# Fitting a helical minibinder to a DsrE family protein

The starting design was an 87-residue minibinder that rested two helices against its target, a DsrE family protein from Saccharophagus degradans.

Target sequence: MKWAVSLLLFISIGAWADSFKVVYHVNEPEKVKLLISSVEELLNVTPDSIIEVVVHGPGIIRLSKSDSGSSDVKALINRGVKVGACSISMLKRGLNPRLMVNGVVQLEQGGVFRVLELQKLGYYYIKI

Starting binder sequence: SEEEELIERLIFPLIRIFARKYREAEEEGEDEEEEEEYRRMFFRVIRVLFRRGIRLGNRGLRERVIRRFRREVGDEEEVERLERVLQ

Modelled complex:
């Protein structure tokens, strides 16, 4: 029956879930706020998306508990976003992991290498 | 070469920074728990970078890293810790 075939196609199309695996990568401190708002916008549209944030270089200071944006970082983590700090960048800047917002993950392999790992796992890459 | 770039660009600068922080902590009597958290991160990162260098075929990397660390830090207890990390 023609209408039955159309119904099955309609059901199949309607079963598509917009869900992405995305790694956001930032190294400039002044761009971390834009990154956070970009992630929030994506999650508002596609709440099932799997998101990891990789911060390296001088941008890691924005992940500190004492940073004015620390509550925004905490909010991302609470929404299930994995927020990682490049441990090589931490060491170079003499920063103790204890200074970071609770839930920030140390990327002991380094931030760039973590991005490569995620791309091999099929993550889309967005550099902010 | 790849081994020279790895040593020059990643591992040796980290050793230099670690050595500076180590000396500062000894001079000021810093909180041991906070300093140990930084040291643990350092040794974990060094192990990861070392294993990457070995996979790239860097022969003699272990000896060069230990020799540089002993020269910069100069504490045999910390050198023994590094030796265990680089097994």
């Amino acid at each position: 029956m023609k209408w039955a075939v159309s119904l099955l196609l309609f059901i199949s199309i309607g079963a598509w879930a917009d869900s992405f695996k995305v790694v956001y990568h930032v190294n400039e401190p002044e761009k971390v706020k834009l990154l956070i708002s970009s992630v929030e916008e994506l999650l508002n549209v596609t709440p099932d998306s799997i998101i990891e944030v990789v911060v390296h270089g001088p941008g890691i200071i924005r992940l500190s508990k004492s940073d004015s944006g620390s509550s925004d970082v905490k909010a991302l983590i609470n929404r299930g976003v994995k927020v990682g700090a490049c441990s090589i960048s931490m060491l170079k800047r003499g920063l103790n992991p204890r200074l970071m917002v609770n839930g920030v993950v140390q990327l002991e392999q380094g931030g760039v290498f973590r991005v490569l790992e995620l791309q091999k796992l099929g993550y889309y890459y967005i550099k902010i | 070469s790849e081994e020279e770039e790895l040593i020059e660009r990643l591992i040796f600068p980290l050793i230099r920074i670690f050595a500076r922080k180590y000396r500062e902590a000894e001079e000021e009597g810093e909180d041991e728990e906070e300093e140990e958290e930084y040291r643990r991160m350092f040794f974990r990162v060094i192990r990861v970078l070392f294993r990457r260098g070995i996979r790239l075929g860097n022969r003699g990397l272990r000896e060069r890293v230990i020799r540089r660390f002993r020269r910069e830090v100069g504490d045999e207890e910390e050198v023994e810790r590094l030796e265990r990390v680089l097994q």

The binder's second helix made most of the contacts, running from the target's Asn96 and Arg98, across Leu91, to Glu108, Gln109 and Phe113. The first helix lay alongside, touching the target's Leu91, Lys92 and Gly94.

All structures and outcomes here were computed, not measured, with each effect inferred by comparing predicted interfaces. Every variant was built on the baseline, the best design up to that point. Edits always refer to binder residues.

## Along the second helix

Arg9→Ala + Val45→Ala + Val48→Lys came first. Arg9 had no steady contact, Val45 sat against the target's Ser87, Leu91 and Glu108, and Val48 against its Gln109. Predicted affinity went sharply down, and no reliable pose emerged. Shrinking one valine and charging the other may have spoiled the close packing.

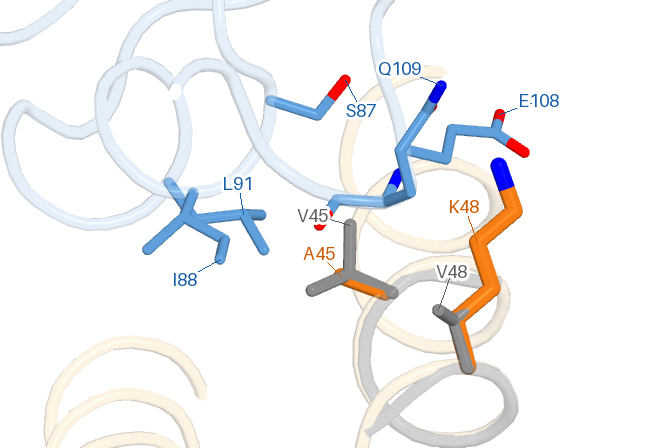
Val45→Ala and Val48→Lys overlaid on the baseline pose near Ser87, Leu91, Glu108 and Gln109, with old side chains gray, new ones orange and target residues blue. Throughout, dashed lines are the polar contacts of just the one model drawn; the text counts only contacts that most of the models share.

Arg44→Leu + Arg52→His replaced two arginines. Arg44 formed a salt bridge with the target's Glu108, while Arg52 hydrogen-bonded to the backbone of its Gln109 and leaned on its Phe113. Against the baseline, modelled binding was far weaker, with no trustworthy placement. Leucine cannot form a salt bridge and histidine lacks arginine's reach, so either could have been responsible.

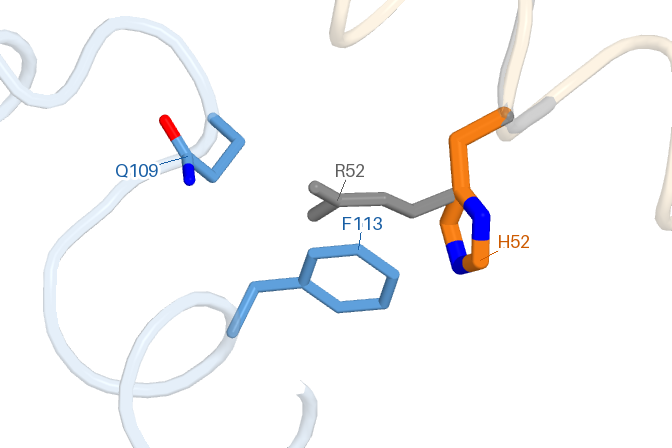
Arg52→His overlaid on the baseline pose beside the target's Gln109 and Phe113.

In Lys21→Ala + Glu37→Leu + Phe42→Asp, the old residues respectively touched the target's Gly94, paired with its Arg98 and packed against its Leu91. The edits made the binder much less sticky in the prediction, and its position was uncertain. One plausible cost was putting a charged aspartate beside a hydrophobic leucine.

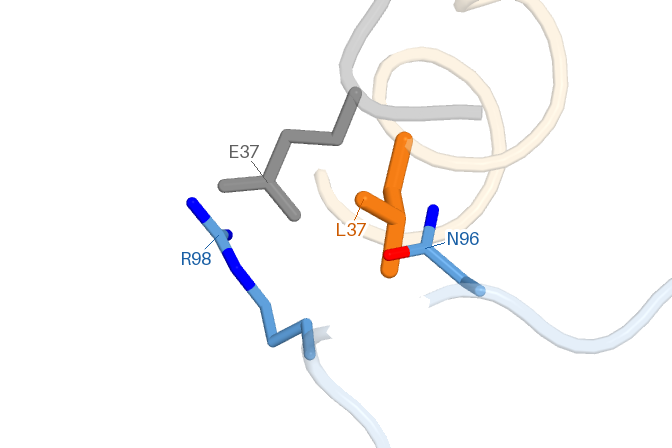
Glu37→Leu overlaid on the baseline pose near the target's Asn96 and Arg98.

Glu33→Arg + Phe42→Leu changed a glutamate that grazed the target's Arg98 and the ring that met its Leu91. The computed verdict was a badly impaired binder, again without a dependable pose. The new arginine may have repelled Arg98, although the smaller side chain at 42 could also have mattered.

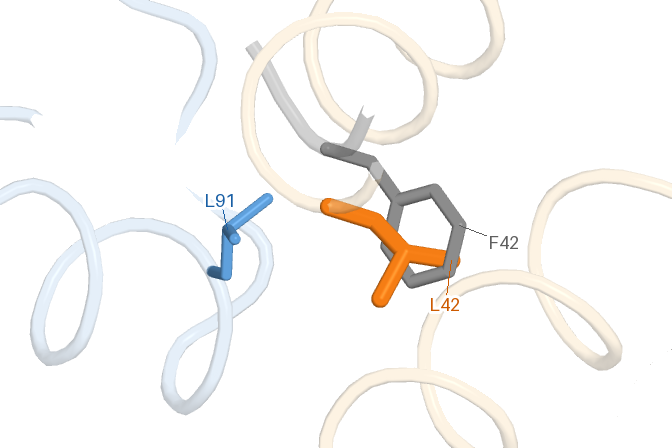
Phe42→Leu overlaid on the baseline pose next to the target's Leu91.

Val48→Met + Arg52→Tyr altered the pair that met the target's Gln109, with Arg52 also reaching its Phe113. Expected affinity was far lower, and the binder sat differently. Met48 now touched the target's Ser38 and Glu41, while Tyr52 lay against its Leu34 and bonded to the backbone of its Lys127. The move suggested that these bulky replacements suited the original site poorly.

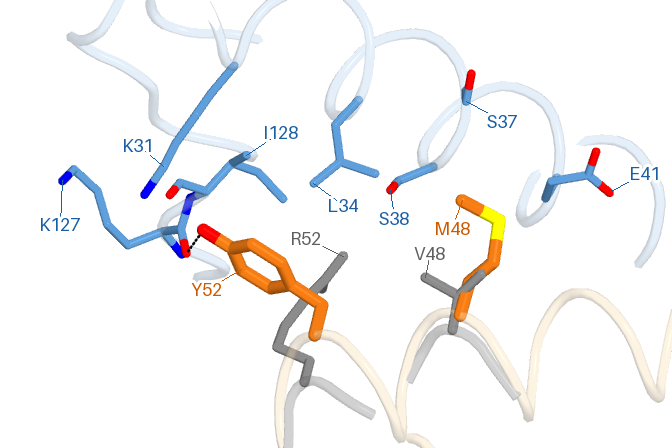
Arg52→Tyr and Val48→Met, with the old binder overlaid on the new pose, near the target's Leu34, Ser38, Glu41 and Lys127.

## Around the target's Lys92, Arg98 and Gln109

Pro13→Glu + Glu24→Arg + Glu34→Asp involved two residues with no steady contact and one, Glu34, with a backbone hydrogen bond to the target's Asn96. Predicted affinity went up, and all three edits entered the baseline.

Glu13 formed a salt bridge with the target's Lys92. Asp34 kept the backbone bond, packed against Asn96 and gained a salt bridge to Arg98, while Arg24 made no lasting contact. The binder's Leu10 also picked up the target's Ile88, though Phe42 loosened from Leu91. Matching two positive target residues with acids probably helped, and removing a proline may have steadied the first helix.

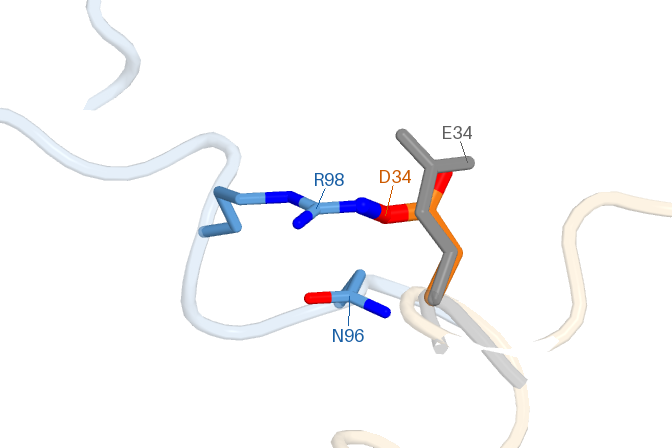
Glu34→Asp beside the target's Asn96 and Arg98.

Val48→Thr + Arg52→Glu returned to the residues facing the target's Gln109 and Phe113. Relative to the new baseline, computed binding was far weaker. Thr48 still touched Gln109 and added the target's Glu108, but Glu52 held no steady contact. Glutamate cannot donate the hydrogen bond that arginine gave to the backbone, a likely part of the loss.

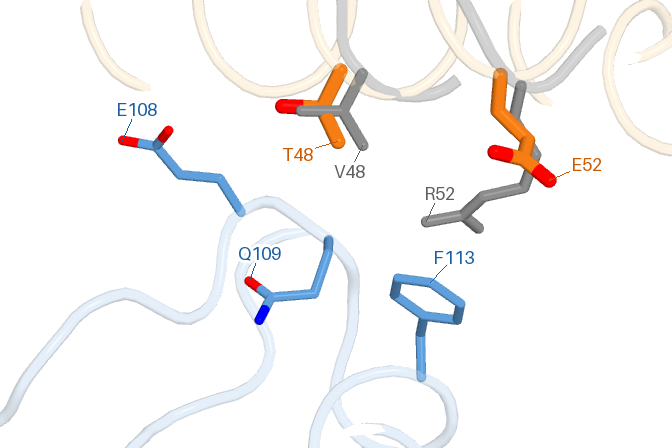
Val48→Thr and Arg52→Glu near the target's Glu108, Gln109 and Phe113.

Glu13→Tyr + Lys21→Leu + Arg52→Lys changed the partner of the target's Lys92, a light contact with its Gly94, and the link to its Gln109 and Phe113. The modelled binder became less sticky. Tyr13 packed against Lys92 without a salt bridge, Leu21 still only skimmed Gly94, and Lys52 hardly reached either partner. The binder's Glu33 also lost a salt bridge to Arg98. Positive charge alone apparently could not replace arginine's broad, flat tip.

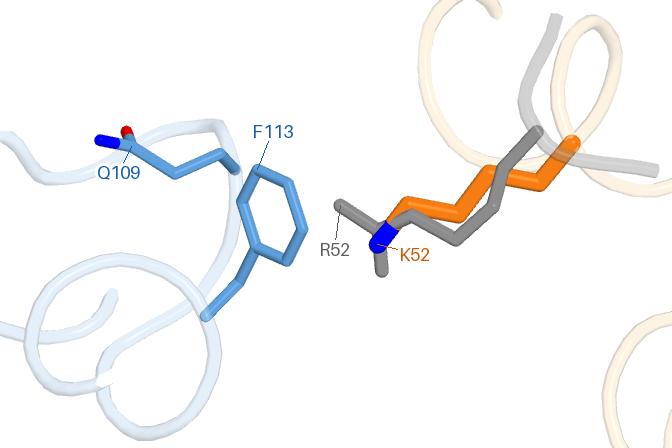
Arg52→Lys beside the target's Gln109 and Phe113.

## The central patch and its polar edges

Glu13→Ala + Asp34→Glu + Met41→Trp altered the acids paired with the target's Lys92 and Arg98, plus the methionine nestled among its Ser87, Met90, Leu91 and Pro97. The predicted verdict was a severely impaired binder.

Trp41 spread to the target's Gln106 and Glu108 and hydrogen-bonded to Ser87. However, Ala13 lost Lys92, and Glu34 kept Arg98 but left Asn96. The binder's Glu33 and Glu37 loosened from Arg98, and Tyr38 lost its bond to the Leu91 backbone. The large ring may have gained its contacts by displacing its neighbors.

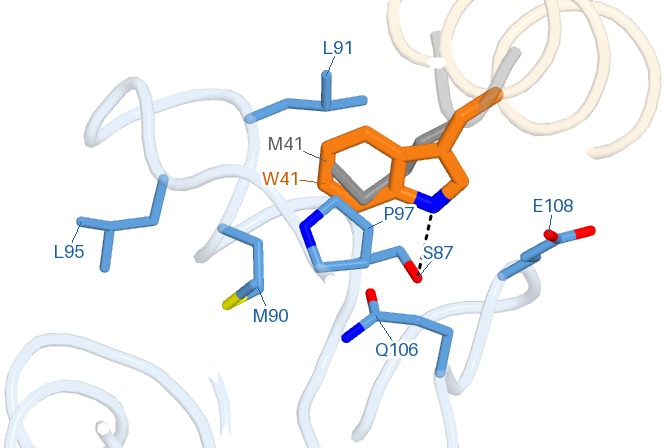
Met41→Trp among the target's Ser87, Met90, Leu91, Pro97, Gln106 and Glu108.

Glu13→Gln + Asp34→Ala + Leu49→Asp changed the same two acids and a leucine that brushed the target's Ile88. Expected affinity was much lower, and no convincing pose was found. Neither neutral replacement could form a salt bridge, and aspartate was probably an awkward neighbor for isoleucine.

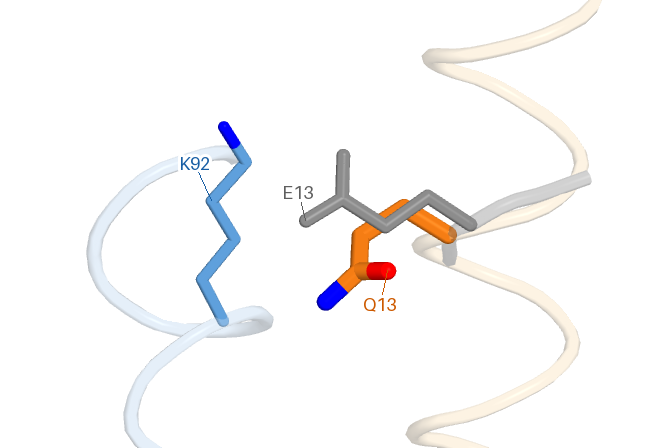
Glu13→Gln overlaid on the baseline pose opposite the target's Lys92.

Next came Glu33→Gln + Tyr38→Glu + Arg44→Glu. Glu33 paired with the target's Arg98 and Arg44 with its Glu108, while Tyr38 covered its Leu91 and Gly94 and bonded to the Leu91 backbone. Predicted affinity dropped steeply, leaving the placement unresolved. Losing the ring, neutralizing one charge and setting an acid opposite Glu108 were all plausible causes.

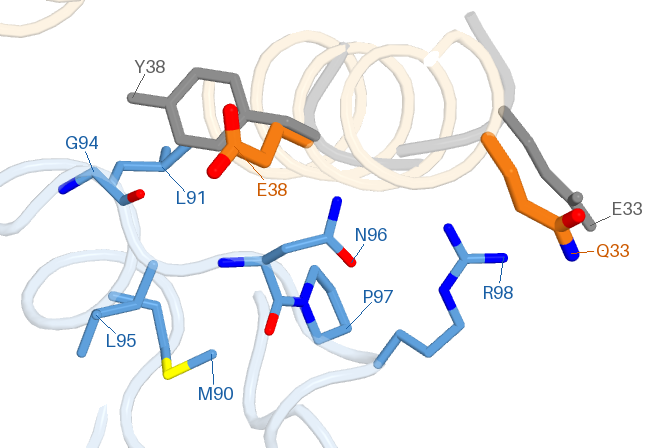
Tyr38→Glu and Glu33→Gln overlaid on the baseline pose near the target's Leu91, Gly94 and Arg98.

Asp34→Glu + Leu49→Lys lengthened the acid at the target's Asn96 and Arg98 and replaced the light touch on its Ile88. Modelled binding was about equivalent, so the baseline stayed. Glu34 merely packed against Arg98, while Lys49 lay along Ile88 and Gln109 and bonded to the Gln109 backbone. The binder's Arg52 lost its own bond to that backbone, so gains and losses may have cancelled.

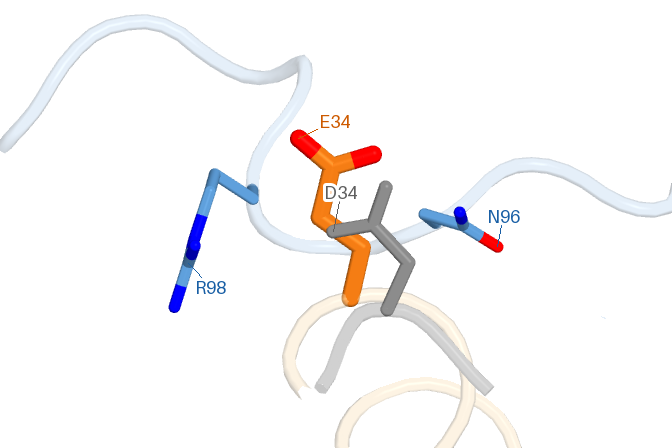
Asp34→Glu near the target's Asn96 and Arg98.

Glu37→Ser + Met41→Phe + Phe42→Leu changed a partner of the target's Arg98, the central methionine on its Ser87, Met90, Leu91 and Pro97, and a ring that by now only grazed Leu91. This left the binder less sticky in the prediction.

Ser37 hydrogen-bonded to the target's Asn96, Phe41 kept the central contacts and added Gln106, and Leu42 packed against Leu91. Elsewhere, the binder's first helix reached Phe113, but Glu33 lost its salt bridge, Asp34 its backbone bond and Val45 its contact with Ser87. A rigid ring at 41 may have shifted how the helices sat.

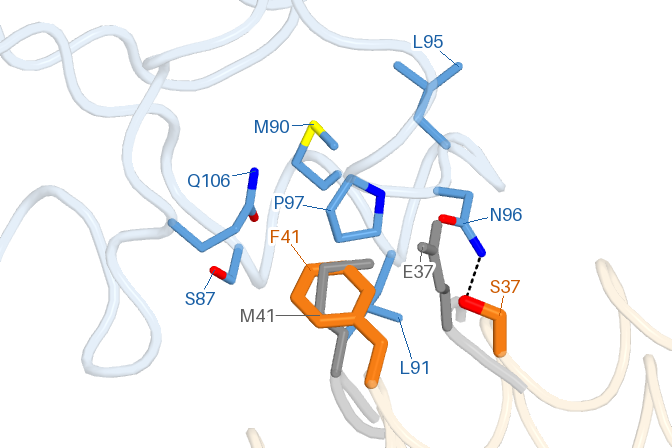
Met41→Phe and Glu37→Ser near the target's Ser87, Met90, Leu91, Asn96 and Pro97.

## Facing the target's Asn96 loop

Glu13→Lys + Glu37→Ile + Arg52→Lys replaced the residues holding the target's Lys92, Arg98 and Gln109, respectively. The computed verdict was a heavily impaired binder with no credible pose. Lys13 would have faced a like charge, and isoleucine, like leucine earlier at 37, offered no polar group to Asn96 or Arg98.

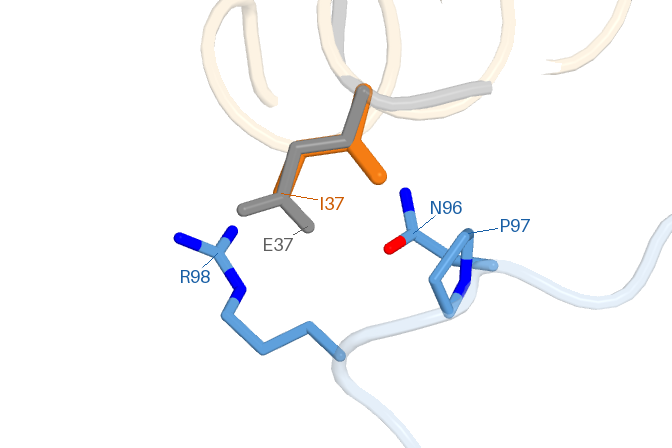
Glu37→Ile overlaid on the baseline pose near the target's Asn96, Pro97 and Arg98.

Glu35→Val + Glu37→Ser changed one glutamate that skimmed the target's Asn96 and another that formed a salt bridge with its Arg98. Predicted affinity was higher, and both edits joined the baseline.

Ser37 hydrogen-bonded to Asn96 and still touched Arg98, while Val35 had no steady contact. The binder's Tyr38 gained Asn96 and Lys21 settled against Gly94, though Asp34 lost its backbone bond. With other acids already serving Arg98, a small hydrogen-bonding residue may have been more useful at 37. Serine's earlier setback might then have come from its companion edits, although it was never tested alone.

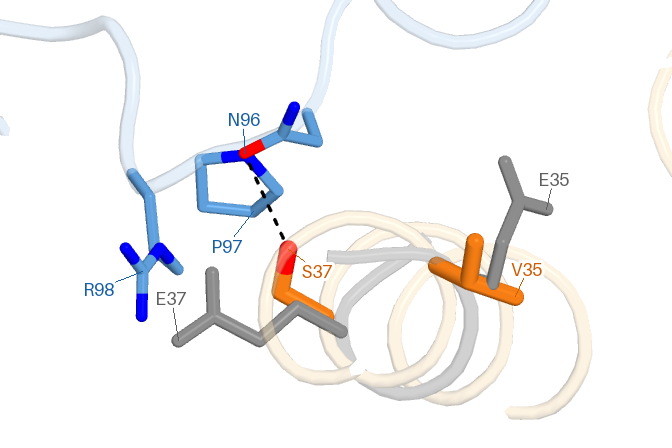
Glu37→Ser and Glu35→Val near the target's Asn96, Pro97 and Arg98.

Glu13→Lys + Asp34→Glu revisited the acids paired with the target's Lys92 and Arg98. Computed affinity went down. Lys13 made no lasting contact, and Glu34 touched Asn96 and bonded to its backbone but had no salt bridge. The binder's Lys21 and Val48 also lost contacts. Since glutamate at 34 had been tolerated alongside Lys49, the charge reversal at 13 was the likelier cause.

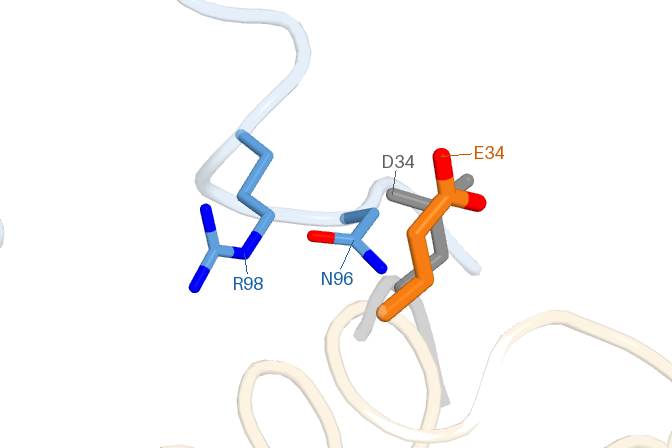
Asp34→Glu beside the target's Asn96 and Arg98.

## The target's Leu91 and its neighbors

Met41→Glu + Phe42→Leu changed the methionine covering the target's Ser87, Met90, Leu91 and Pro97, and the ring at the edge of Leu91. Against the baseline, predicted binding was far weaker. Leu42 packed against Leu91, but Glu41 kept only Pro97 and sat near the target's negative Glu108. The binder's first helix gained contact with Phe113 while losing some at Leu91 and Gly94. An acid probably suited this largely hydrophobic patch poorly.

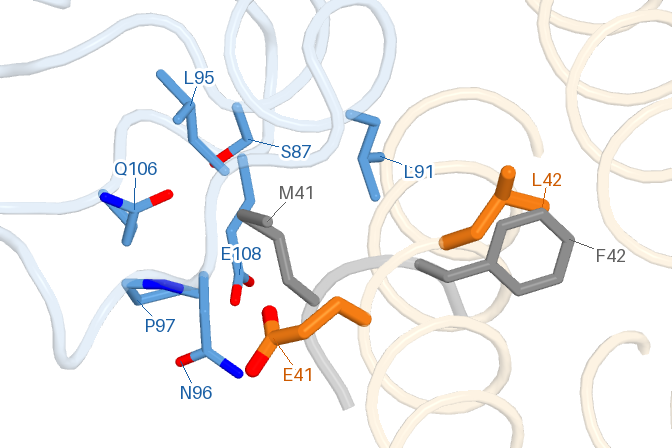
Met41→Glu and Phe42→Leu near the target's Ser87, Leu91, Pro97 and Glu108.

In Ile17→Val + Asp34→Asn + Tyr38→Arg, the isoleucine had rested on the target's Lys92 and the aspartate had met its Asn96 and Arg98. The tyrosine had covered Leu91 and the loop from Gly94 to Asn96. The edits made the modelled binder much less sticky.

Val17 only brushed Leu91 and Lys92, and Asn34 stayed on Asn96 but traded the Arg98 salt bridge for a hydrogen bond. Arg38 scarcely touched Leu91 or Asn96. Losing tyrosine's broad packing and its bond to the Leu91 backbone was probably a major cost.

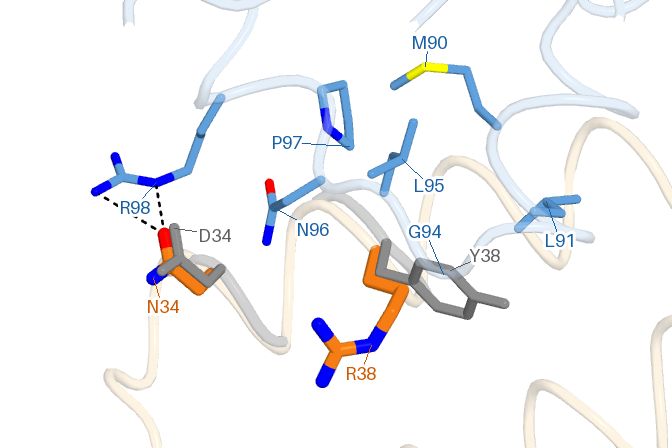
Tyr38→Arg and Asp34→Asn near the target's Leu91, Gly94, Asn96 and Arg98.

## What this target wants

The best design carried Pro13→Glu + Glu24→Arg + Glu34→Asp + Glu35→Val + Glu37→Ser. It was predicted to bind better than the start, with a confidently modelled interface.

Final binder sequence: SEEEELIERLIFELIRIFARKYRRAEEEGEDEEDVESYRRMFFRVIRVLFRRGIRLGNRGLRERVIRRFRREVGDEEEVERLERVLQ

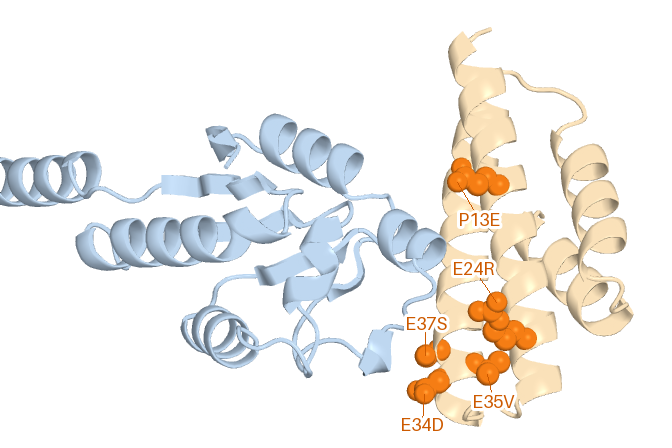
The final complex, with the target pale blue, the binder pale orange and side chains that differ from the start as orange spheres.

Because edits always came in groups, individual preferences remain inferences. In the center, the predictions favor flexible Met41 and compact Val45 against the target's Leu91 and its neighbors, with Tyr38 supplying both a ring and a backbone-directed hydrogen bond. The binder's Leu10, Leu14 and Ile17 add packing from the first helix.

Around the edge, they favor complementary charges: binder Glu13 for the target's Lys92, Asp31, Glu33 and Asp34 for its Arg98, and Arg44 for its Glu108. Small, polar Ser37 suits the target's Asn96, while Val48 and Arg52 hold the end at its Gln109 and Phe113.

The predictions argue against large rings or an acid at binder position 41, hydrophobic residues at 37, like charges facing each other, and replacing Glu13, Tyr38, Val48 or Arg52. They also caution against judging a side chain by its own added contacts, since these often came with losses elsewhere.